# Variants of a minibinder against MsrA

The target is bacterial peptide methionine sulfoxide reductase MsrA.

Target sequence: MPFGVLSLYAPRDNGGMTDATQTPTSEIPSPAASGPQQAILAGGCFWCTEAVMQMVRGVTKIESGYIGGDTPHPDYRSVCSGETGHAEAVRVTFDPQVVSYKDLLGLFFATHDPTSLNRQGADAGTQYRSAVFPQTPEQERQTREVMADLDAQDVFGKPIVTSIEPATEFHVAEDYHQNYYADNSRQPYCVAVIAPKVAKLRKHYAEKLNA

Starting binder sequence: QGPFTFERFFAAVRDMRREMRANGFSKEESSEVLFDLMAETAIAYQESPEAGSRALREIERRVAAAIEARR

The predicted pose of the binder on its target:
């Protein structure tokens, strides 16, 4: 079998249980796991997702963009129409020796609503859908495992509706949209929309439970 | 107790939900309370694992107090 089965990786094509392929041992060190990896996560408005993920130790780059639709040159205006099929998403570059993919998934599911179809809070439309775009077969496996565990435990009180979607081309958004919250926190949209979401996430419980 | 992991965090949320439901909180009430608390704890964890663990213990304490008050 070609190395594709090898999504098992690296090791995976030359040990072969068959002719040219397989490495069977679970004890092989994973030197490929030591290099940077990328994750693509859609949890509503990409400025909000960017603001959350950029705080993570081990995240070395974040790119806001569009993925999963059927138009070849999405831009902010066209994606905001809701007609392109693209989701607003972030591509997170991270060091797996500092933060794991599963930890990024944990943060992702803890910081947005994965139970509302094509909606995140007040933002309605397919561009705001909860979605994960696994970049490797191992990422897909871990995503399915985490989602199944969260559903089985009924963590959210409703079924998770997050879609797991193919790793298609990620279209980096216009430079203006990158690091937007950190660079534009005093702009009207950041003050009125993004800052309340971030502040609500950081401070909400104490005010709500102290009644 | 052990160090903070998201696995332990979500299990704690599950257990708090179950306890709230057993003590008269509706499905909607428990989800609203826990959703906001989940985000706050996850964000505290980004500051440090110790901050995440402290936030989770505080949330567990406040949920227990809310259950007691509803009795």
């Amino acid at each position: 079998m070609p190395f594709g089965v090898l999504s098992l990786y690296a090791p995976r094509d030359n040990g072969g249980m068959t002719d040219a392929t397989q490495t069977p041992t679970s004890e092989i060190p994973s030197p490929a796991a030591s290099g940077p990896q990328q994750a693509i996560l859609a949890g509503g408005c990409f400025w909000c997702t960017e603001a959350v993920m950029q705080m993570v130790r081990g995240v070395t780059k974040i790119e806001s963009g569009y993925i999963g639709g059927d138009t070849p040159h999405p831009d902010y205006r066209s994606v905001c129409s809701g007609e392109t099929g693209h989701a607003e998403a972030v591509r997170v570059t991270f060091d797996p020796q500092v933060v794991s993919y599963k930890d990024l998934l944990g943060l992702f599911f803890a910081t947005h609503d994965p139970t509302s179809l094509n909606r995140q809070g007040a933002d309605a439309g397919t561009q705001y859908r909860s979605a994960v775009f696994p970049q490797t077969p191992e990422q897909e496996r871990q995503t399915r495992e985490v989602m199944a565990d969260l559903d089985a435990q009924d963590v959210f009180g409703k079924p998770i509706v997050t879609s797991i979607e193919p790793a298609t081309e990620f279209h980096v958004a216009e430079d203006y949209h990158q690091n937007y919250y950190a660079d534009n926190s005093r702009q009207p949209y950041c003050v009125a929309v993004i800052a309340p979401k971030v502040a609500k996430l950081r401070k909400h419980y104490a005010e709500k439970l102290n009644a | 107790q052990g160090p903070f992991t998201f696995e332990r965090f979500f299990a704690a949320v599950r257990d708090m939900r179950r306890e709230m439901r057993a003590n008269g909180f509706s499905k909607e009430e428990s989800s609203e309370v826990l959703f906001d608390l989940m985000a706050e704890t996850a964000i505290a964890y980004q500051e440090s694992p110790e901050a995440g663990s402290r936030a989770l213990r505080e949330i567990e304490r406040r949920v227990a107090a809310a259950i007691e008050a509803r009795r």

All structures and outcomes here are computed rather than measured, so experiments could tell a different story.

1. Against the target, the binder's F6H variant is predicted to perform worse than the starting design. F6, in helix 1, rests against the target's helical residues D103, G106 and L107. With histidine there, the binder cannot be placed reliably. A likely reading is that the more polar ring suits this largely nonpolar patch poorly. F6 stays.

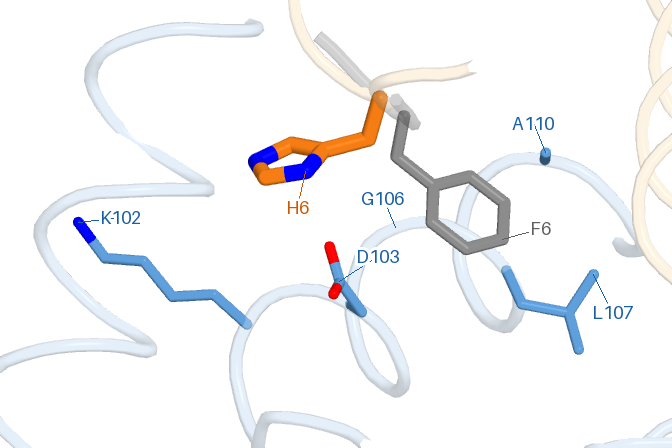
F6H, with the old side chain in gray, the new one in orange, and target residues K102, D103, G106, L107 and A110 in blue. Each close-up shows one of several predicted models, with close polar atoms joined by dashes; the text follows the consensus of the predictions, so the two can differ.

2. R17N has a predicted consequence for complex formation: a large loss relative to the start. R17, in binder helix 1, hydrogen-bonds to the backbone of target loop residues D154, V155 and F156 and lies against F156 and G157. The variant yields no trustworthy pose. Asparagine can also donate hydrogen bonds, but it is probably too short to reach the loop.

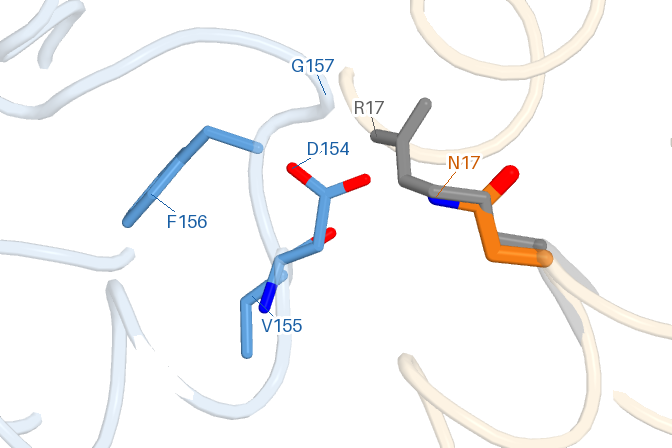
R17N laid onto the earlier design's pose, with target residues D154, V155, F156 and G157.

3. M38W appears, in the prediction, highly detrimental to binding compared with the start. M38, in binder helix 2, nestles against target V155 and F156, while the tryptophan variant has no well-defined placement. Both side chains are hydrophobic, so the trouble may be shape: flexible methionine can fit where a rigid double ring cannot.

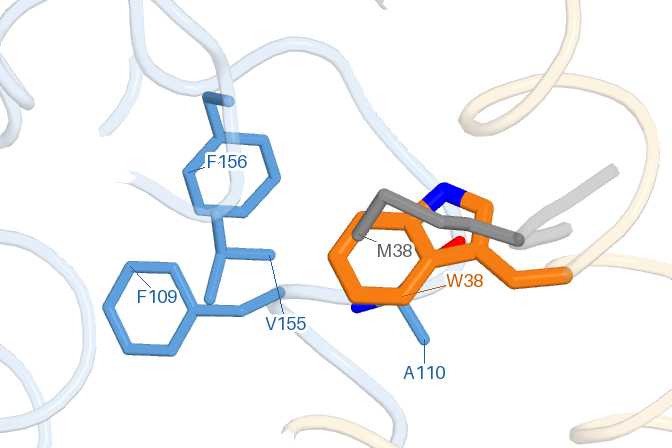
M38W beside target residues F109, A110, V155 and F156.

4. The way I read the prediction, R17L is a large loss for binding against the start. Leucine's side chain cannot make the hydrogen bonds that arginine offers the target's D154–F156 backbone, and no dependable complex emerges. Nonpolar contact alone seems a poor substitute at this loop.

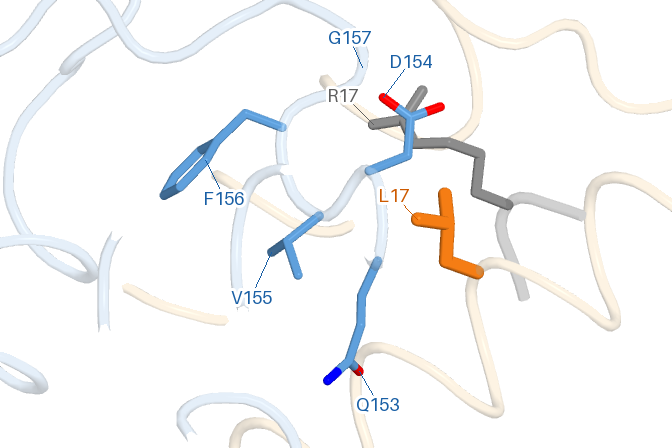
R17L with target residues Q153, D154, V155, F156 and G157.

5. Predicted affinity for the target after R17Y is greatly reduced, so the start remains the best design so far. The variant's position on the target is too uncertain to assign contacts. Tyrosine is long, but its stiff ring and hydroxyl presumably cannot reproduce arginine's spread of hydrogen bonds along the loop.

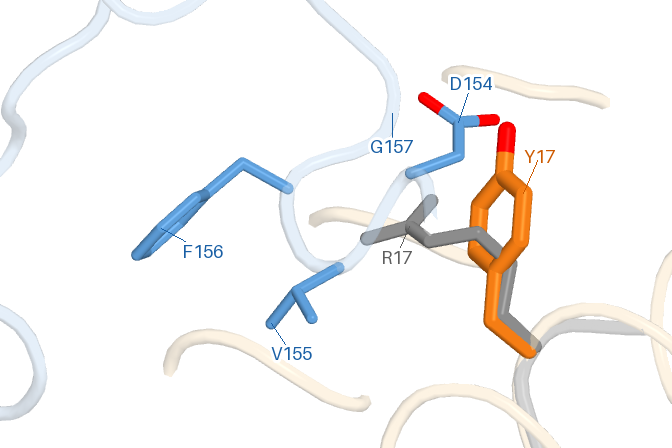
R17Y superimposed on the earlier design's pose, with target residues D154, V155, F156 and G157.

6. The model output for K27N is much improved binding over the start. K27, in binder helix 2, only grazes target G157, whereas N27 sits against it and hydrogen-bonds to its backbone. The pose shifts, and binder R21 gains a salt bridge with target D154. Glycine leaves its backbone accessible, and a short amide plausibly meets it better than a long, mobile lysine does. K27N is carried forward.

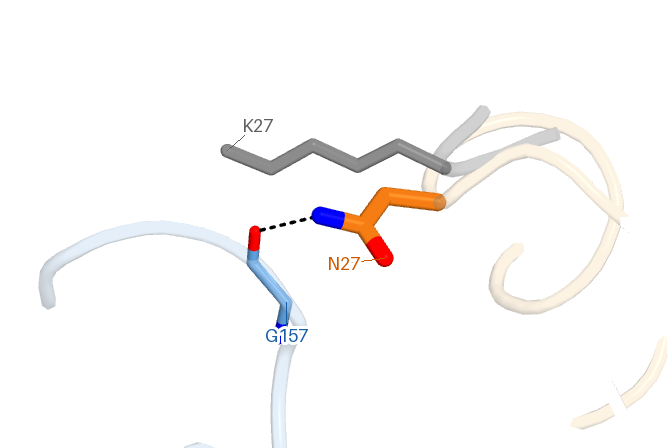
K27N and target residue G157, with the old binder laid onto the new pose.

7. Against the target, the R14L variant is predicted to perform far worse than the best design so far, which now carries K27N. R14, in binder helix 1, lies along target Q153 and hydrogen-bonds to it. L14 instead touches target L150 and V155, in a different pose. The polar link to Q153 may help set the binder's orientation. R14 stays.

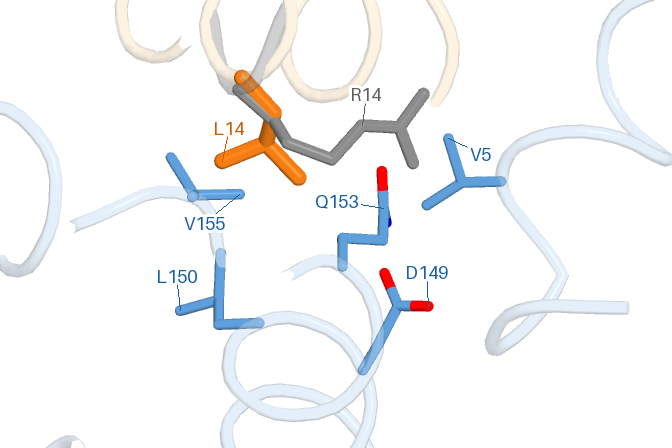
R14L with target residues V5, D149, L150, Q153 and V155, the old binder overlaid on the new pose.

8. R17Y, now made alongside K27N, has a computed consequence for complex formation: a large loss. In the best design so far, binder R17 hydrogen-bonds to the backbone of target V155 and F156, and with tyrosine no reliable pose is found. The nearby bond from binder N27 apparently cannot make up for the missing arginine.

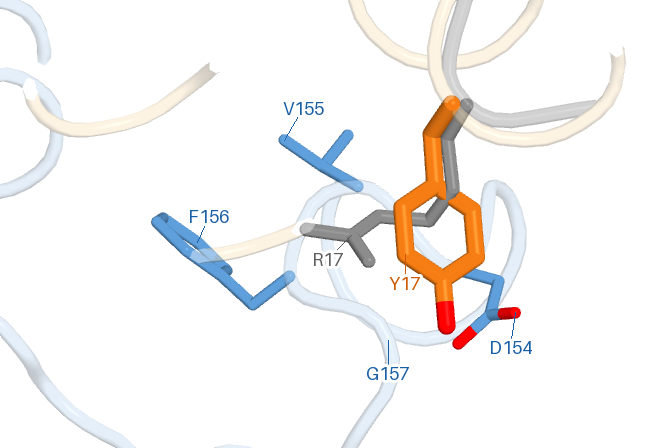
R17Y placed on the earlier design's pose, near target residues D154, V155, F156 and G157.

9. F35L appears beneficial to modelled binding. F35, in binder helix 2, contacts target D113 and F156, and L35 keeps only F156. Elsewhere, binder R17 gains packing and a backbone hydrogen bond with target D154, and binder I43 meets target T111. Removing a bulky ring from beside the charged D113 may let the helices settle more comfortably. F35L joins K27N in the best design so far.

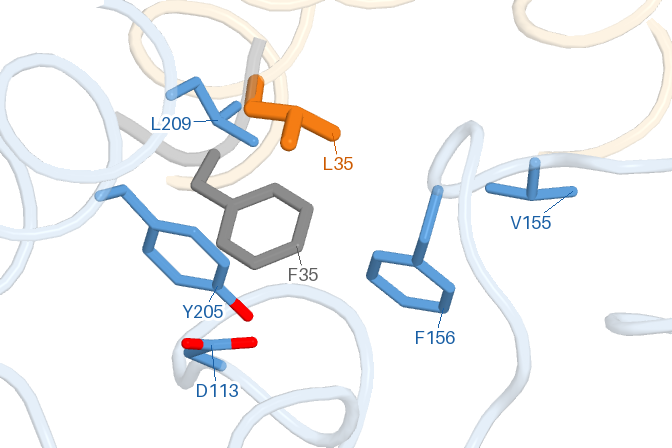
F35L among target residues D113, V155, F156, Y205 and L209.

10. As I see the prediction, R17N is a large loss for binding in the design carrying K27N and F35L. Here binder R17 hydrogen-bonds to the backbone of target D154 and V155 and leans on D154 and G157. The asparagine variant cannot be positioned with confidence, which again suggests that reach matters. R17 is retained.

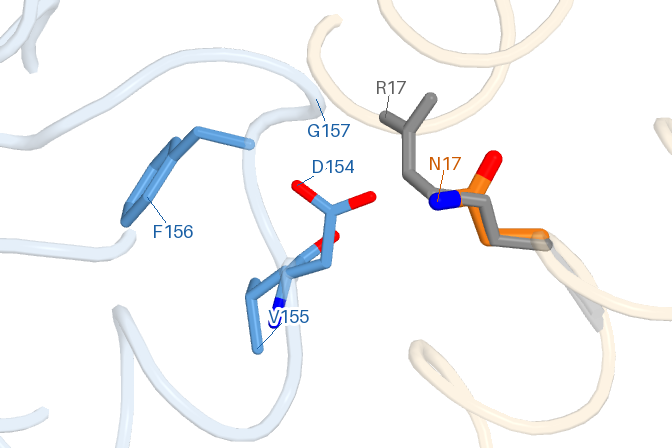
R17N overlaid on the earlier design's pose, beside target residues D154, V155, F156 and G157.

11. Expected affinity for the target after I43Y is reduced. I43, in binder helix 2, sits against target M55 and T111, while Y43 contacts target V52 and H204 in a shifted pose. Binder Q46 gains a hydrogen bond to the backbone of target V52, but binder A39 loses touch with T111. The larger ring probably displaces the helix from T111, so a new hydrogen bond need not mean a better interface. I43 stays.

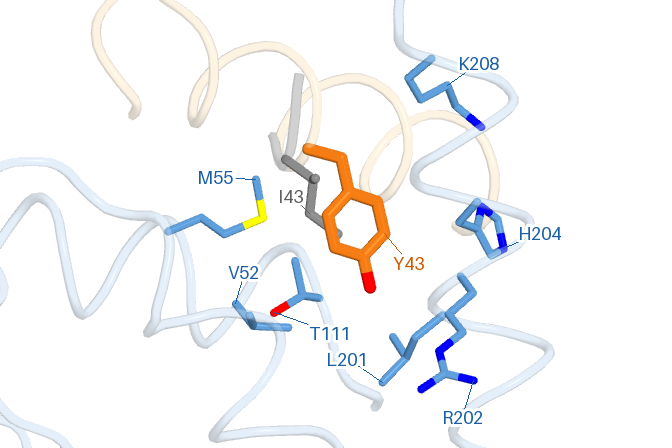
I43Y with target residues V52, M55, T111, L201, R202, H204 and K208.

12. The model output for R21H is severely impaired binding. R21, in binder helix 1, forms the salt bridge with target D154, whereas H21 makes no consistent contact with the target. The pose shifts, and packing is lost between binder R17 and target D154 and between binder I43 and target T111. Histidine is shorter and mostly uncharged at neutral pH, which likely explains why it cannot stand in. R21 is kept.

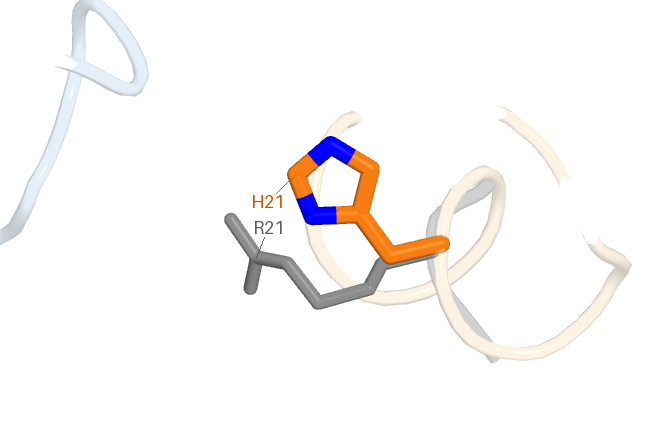
R21H, with the old binder laid onto the new pose and no target residue near enough to be drawn.

13. Against the target, the F9L variant is predicted to perform better than the best design so far. Position 9 lies in binder helix 1, and phenylalanine and leucine alike only brush target A110. The contacts do not explain the gain. F9L is carried forward with K27N and F35L.

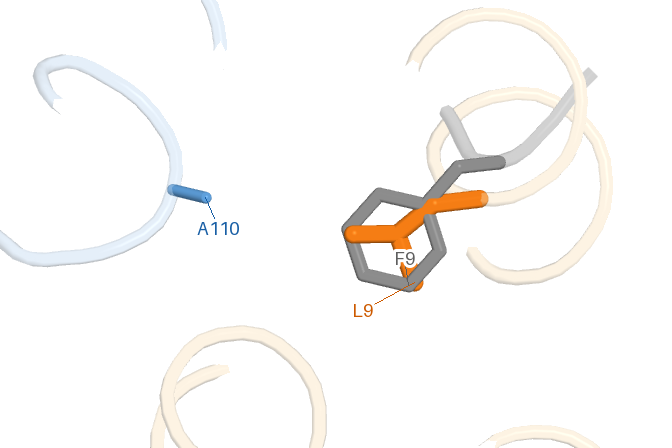
F9L and target residue A110, with the old binder superimposed on the new pose.

14. F6L has no clear predicted consequence for complex formation. In a shifted pose, binder L6 keeps phenylalanine's contacts with target G106 and L107 but gives up D103. Taken with F6H, this suggests that the position needs a hydrophobic side chain, though not necessarily an aromatic one. The best design so far keeps F6.

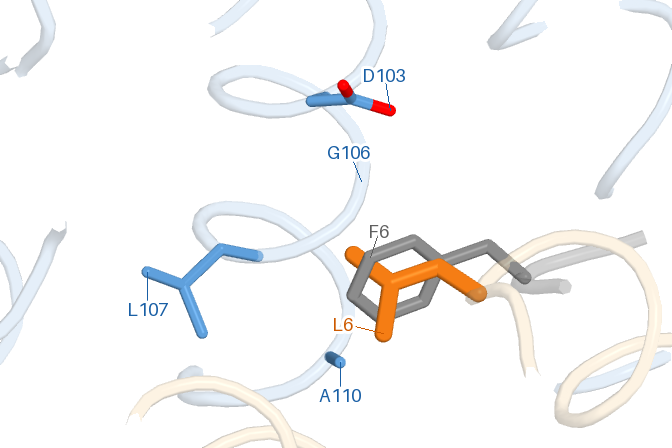
F6L beside target residues D103, G106, L107 and A110.

15. R14V appears strongly detrimental to predicted binding. The hydrogen bond and packing with target Q153 disappear, and binder V14 touches target V155 in a different pose. Valine thus behaves much as leucine does, supporting the inference that this position needs a long, polar side chain to engage Q153. R14 stays.

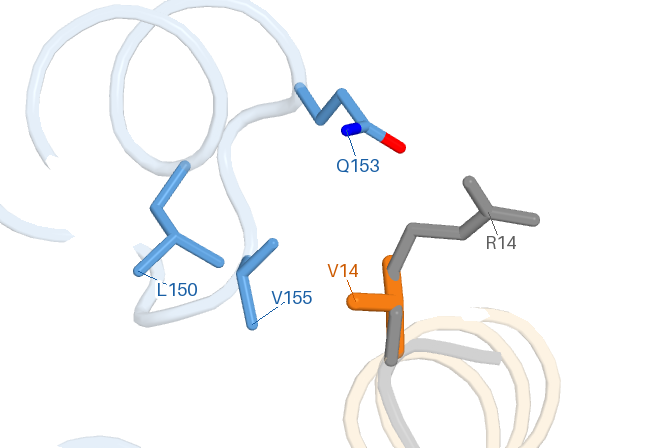
R14V with target residues L150, Q153 and V155, the old binder laid onto the new pose.

16. The way I read the model, L35P is a non-event for binding. Binder L35 rests on target F156, while P35 only skims target A110. Binder R17 and S31 lose their hydrogen bonds to the backbone of target D154 and F156, respectively. Proline also tends to disturb helices, so neither the contacts nor the chemistry explains the level result. L35 is kept.

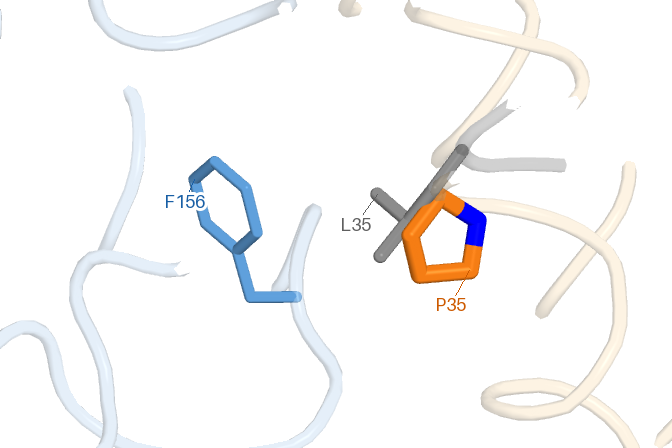
L35P next to target residue F156.

17. Computed affinity for the target after R17K is reduced. Binder R17 hydrogen-bonds to the backbone of target D154, V155 and F156. K17 keeps only the bond to D154 and adds a salt bridge with that residue, while the pose shifts and binder V13 comes away from target V155. Lysine's length and charge may explain why this setback is milder than those with asparagine, leucine or tyrosine, but its amine seems unable to span the loop as arginine's broad guanidinium group does. R17 stays.

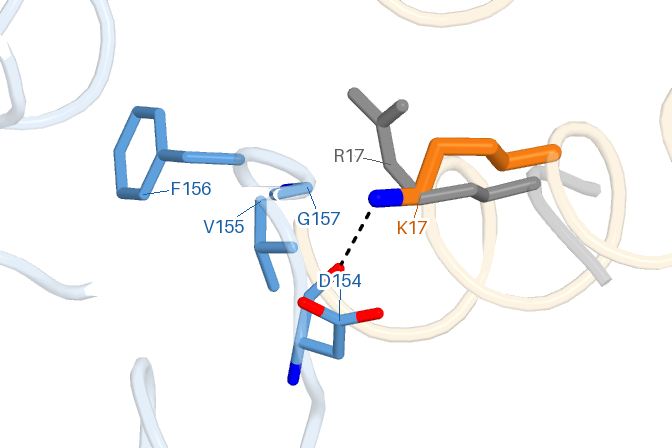
R17K with target residues D154, V155, F156 and G157.

The best design overall carries F9L, K27N and F35L. It is predicted to bind far better than the start, and its interface is modelled with confidence.

Final binder sequence: QGPFTFERLFAAVRDMRREMRANGFSNEESSEVLLDLMAETAIAYQESPEAGSRALREIERRVAAAIEARR

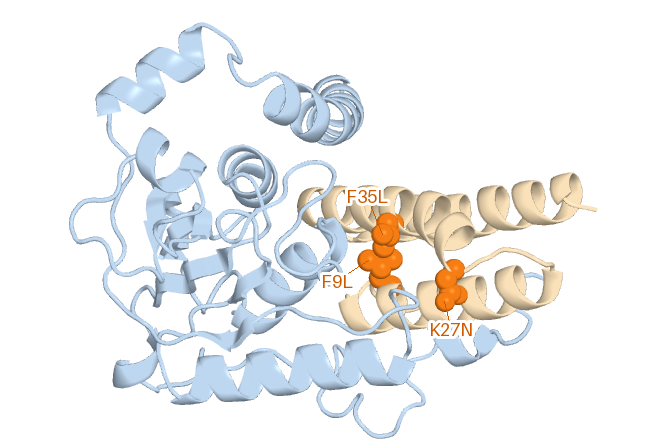
The whole final complex, with the target in pale blue, the binder in pale orange, and the side chains changed by F9L, K27N and F35L as orange spheres.

The predictions favor, above all, a binder with a polar grip on the target's Q153–G157 stretch. That means arginine at binder position 17 for the loop backbone, arginine at 14 for target Q153, arginine at 21 for the charge of target D154, and asparagine at 27 for the backbone of target G157. Binder S31 adds a hydrogen bond to the backbone of target F156, though no variant tests it directly.

Beside that grip, they favor hydrophobic side chains of suitable size. Phenylalanine or leucine serves at binder position 6, against target G106 and L107. Methionine at 38 fits target A110, V155 and F156, and isoleucine at 43 fits target T111 and L201. Leucine is preferred to phenylalanine at binder positions 9 and 35, although the reason at 9 is unclear and proline does about as well at 35. Binder F10, V13, A39, Q46 and E47 also contact the target, but their preferences are untested.

The changes to avoid, by these predictions, are replacing binder R17 even with lysine, putting small or medium aliphatic residues at 14, placing histidine at 6 or 21, and introducing bulky aromatic rings at 38 or 43.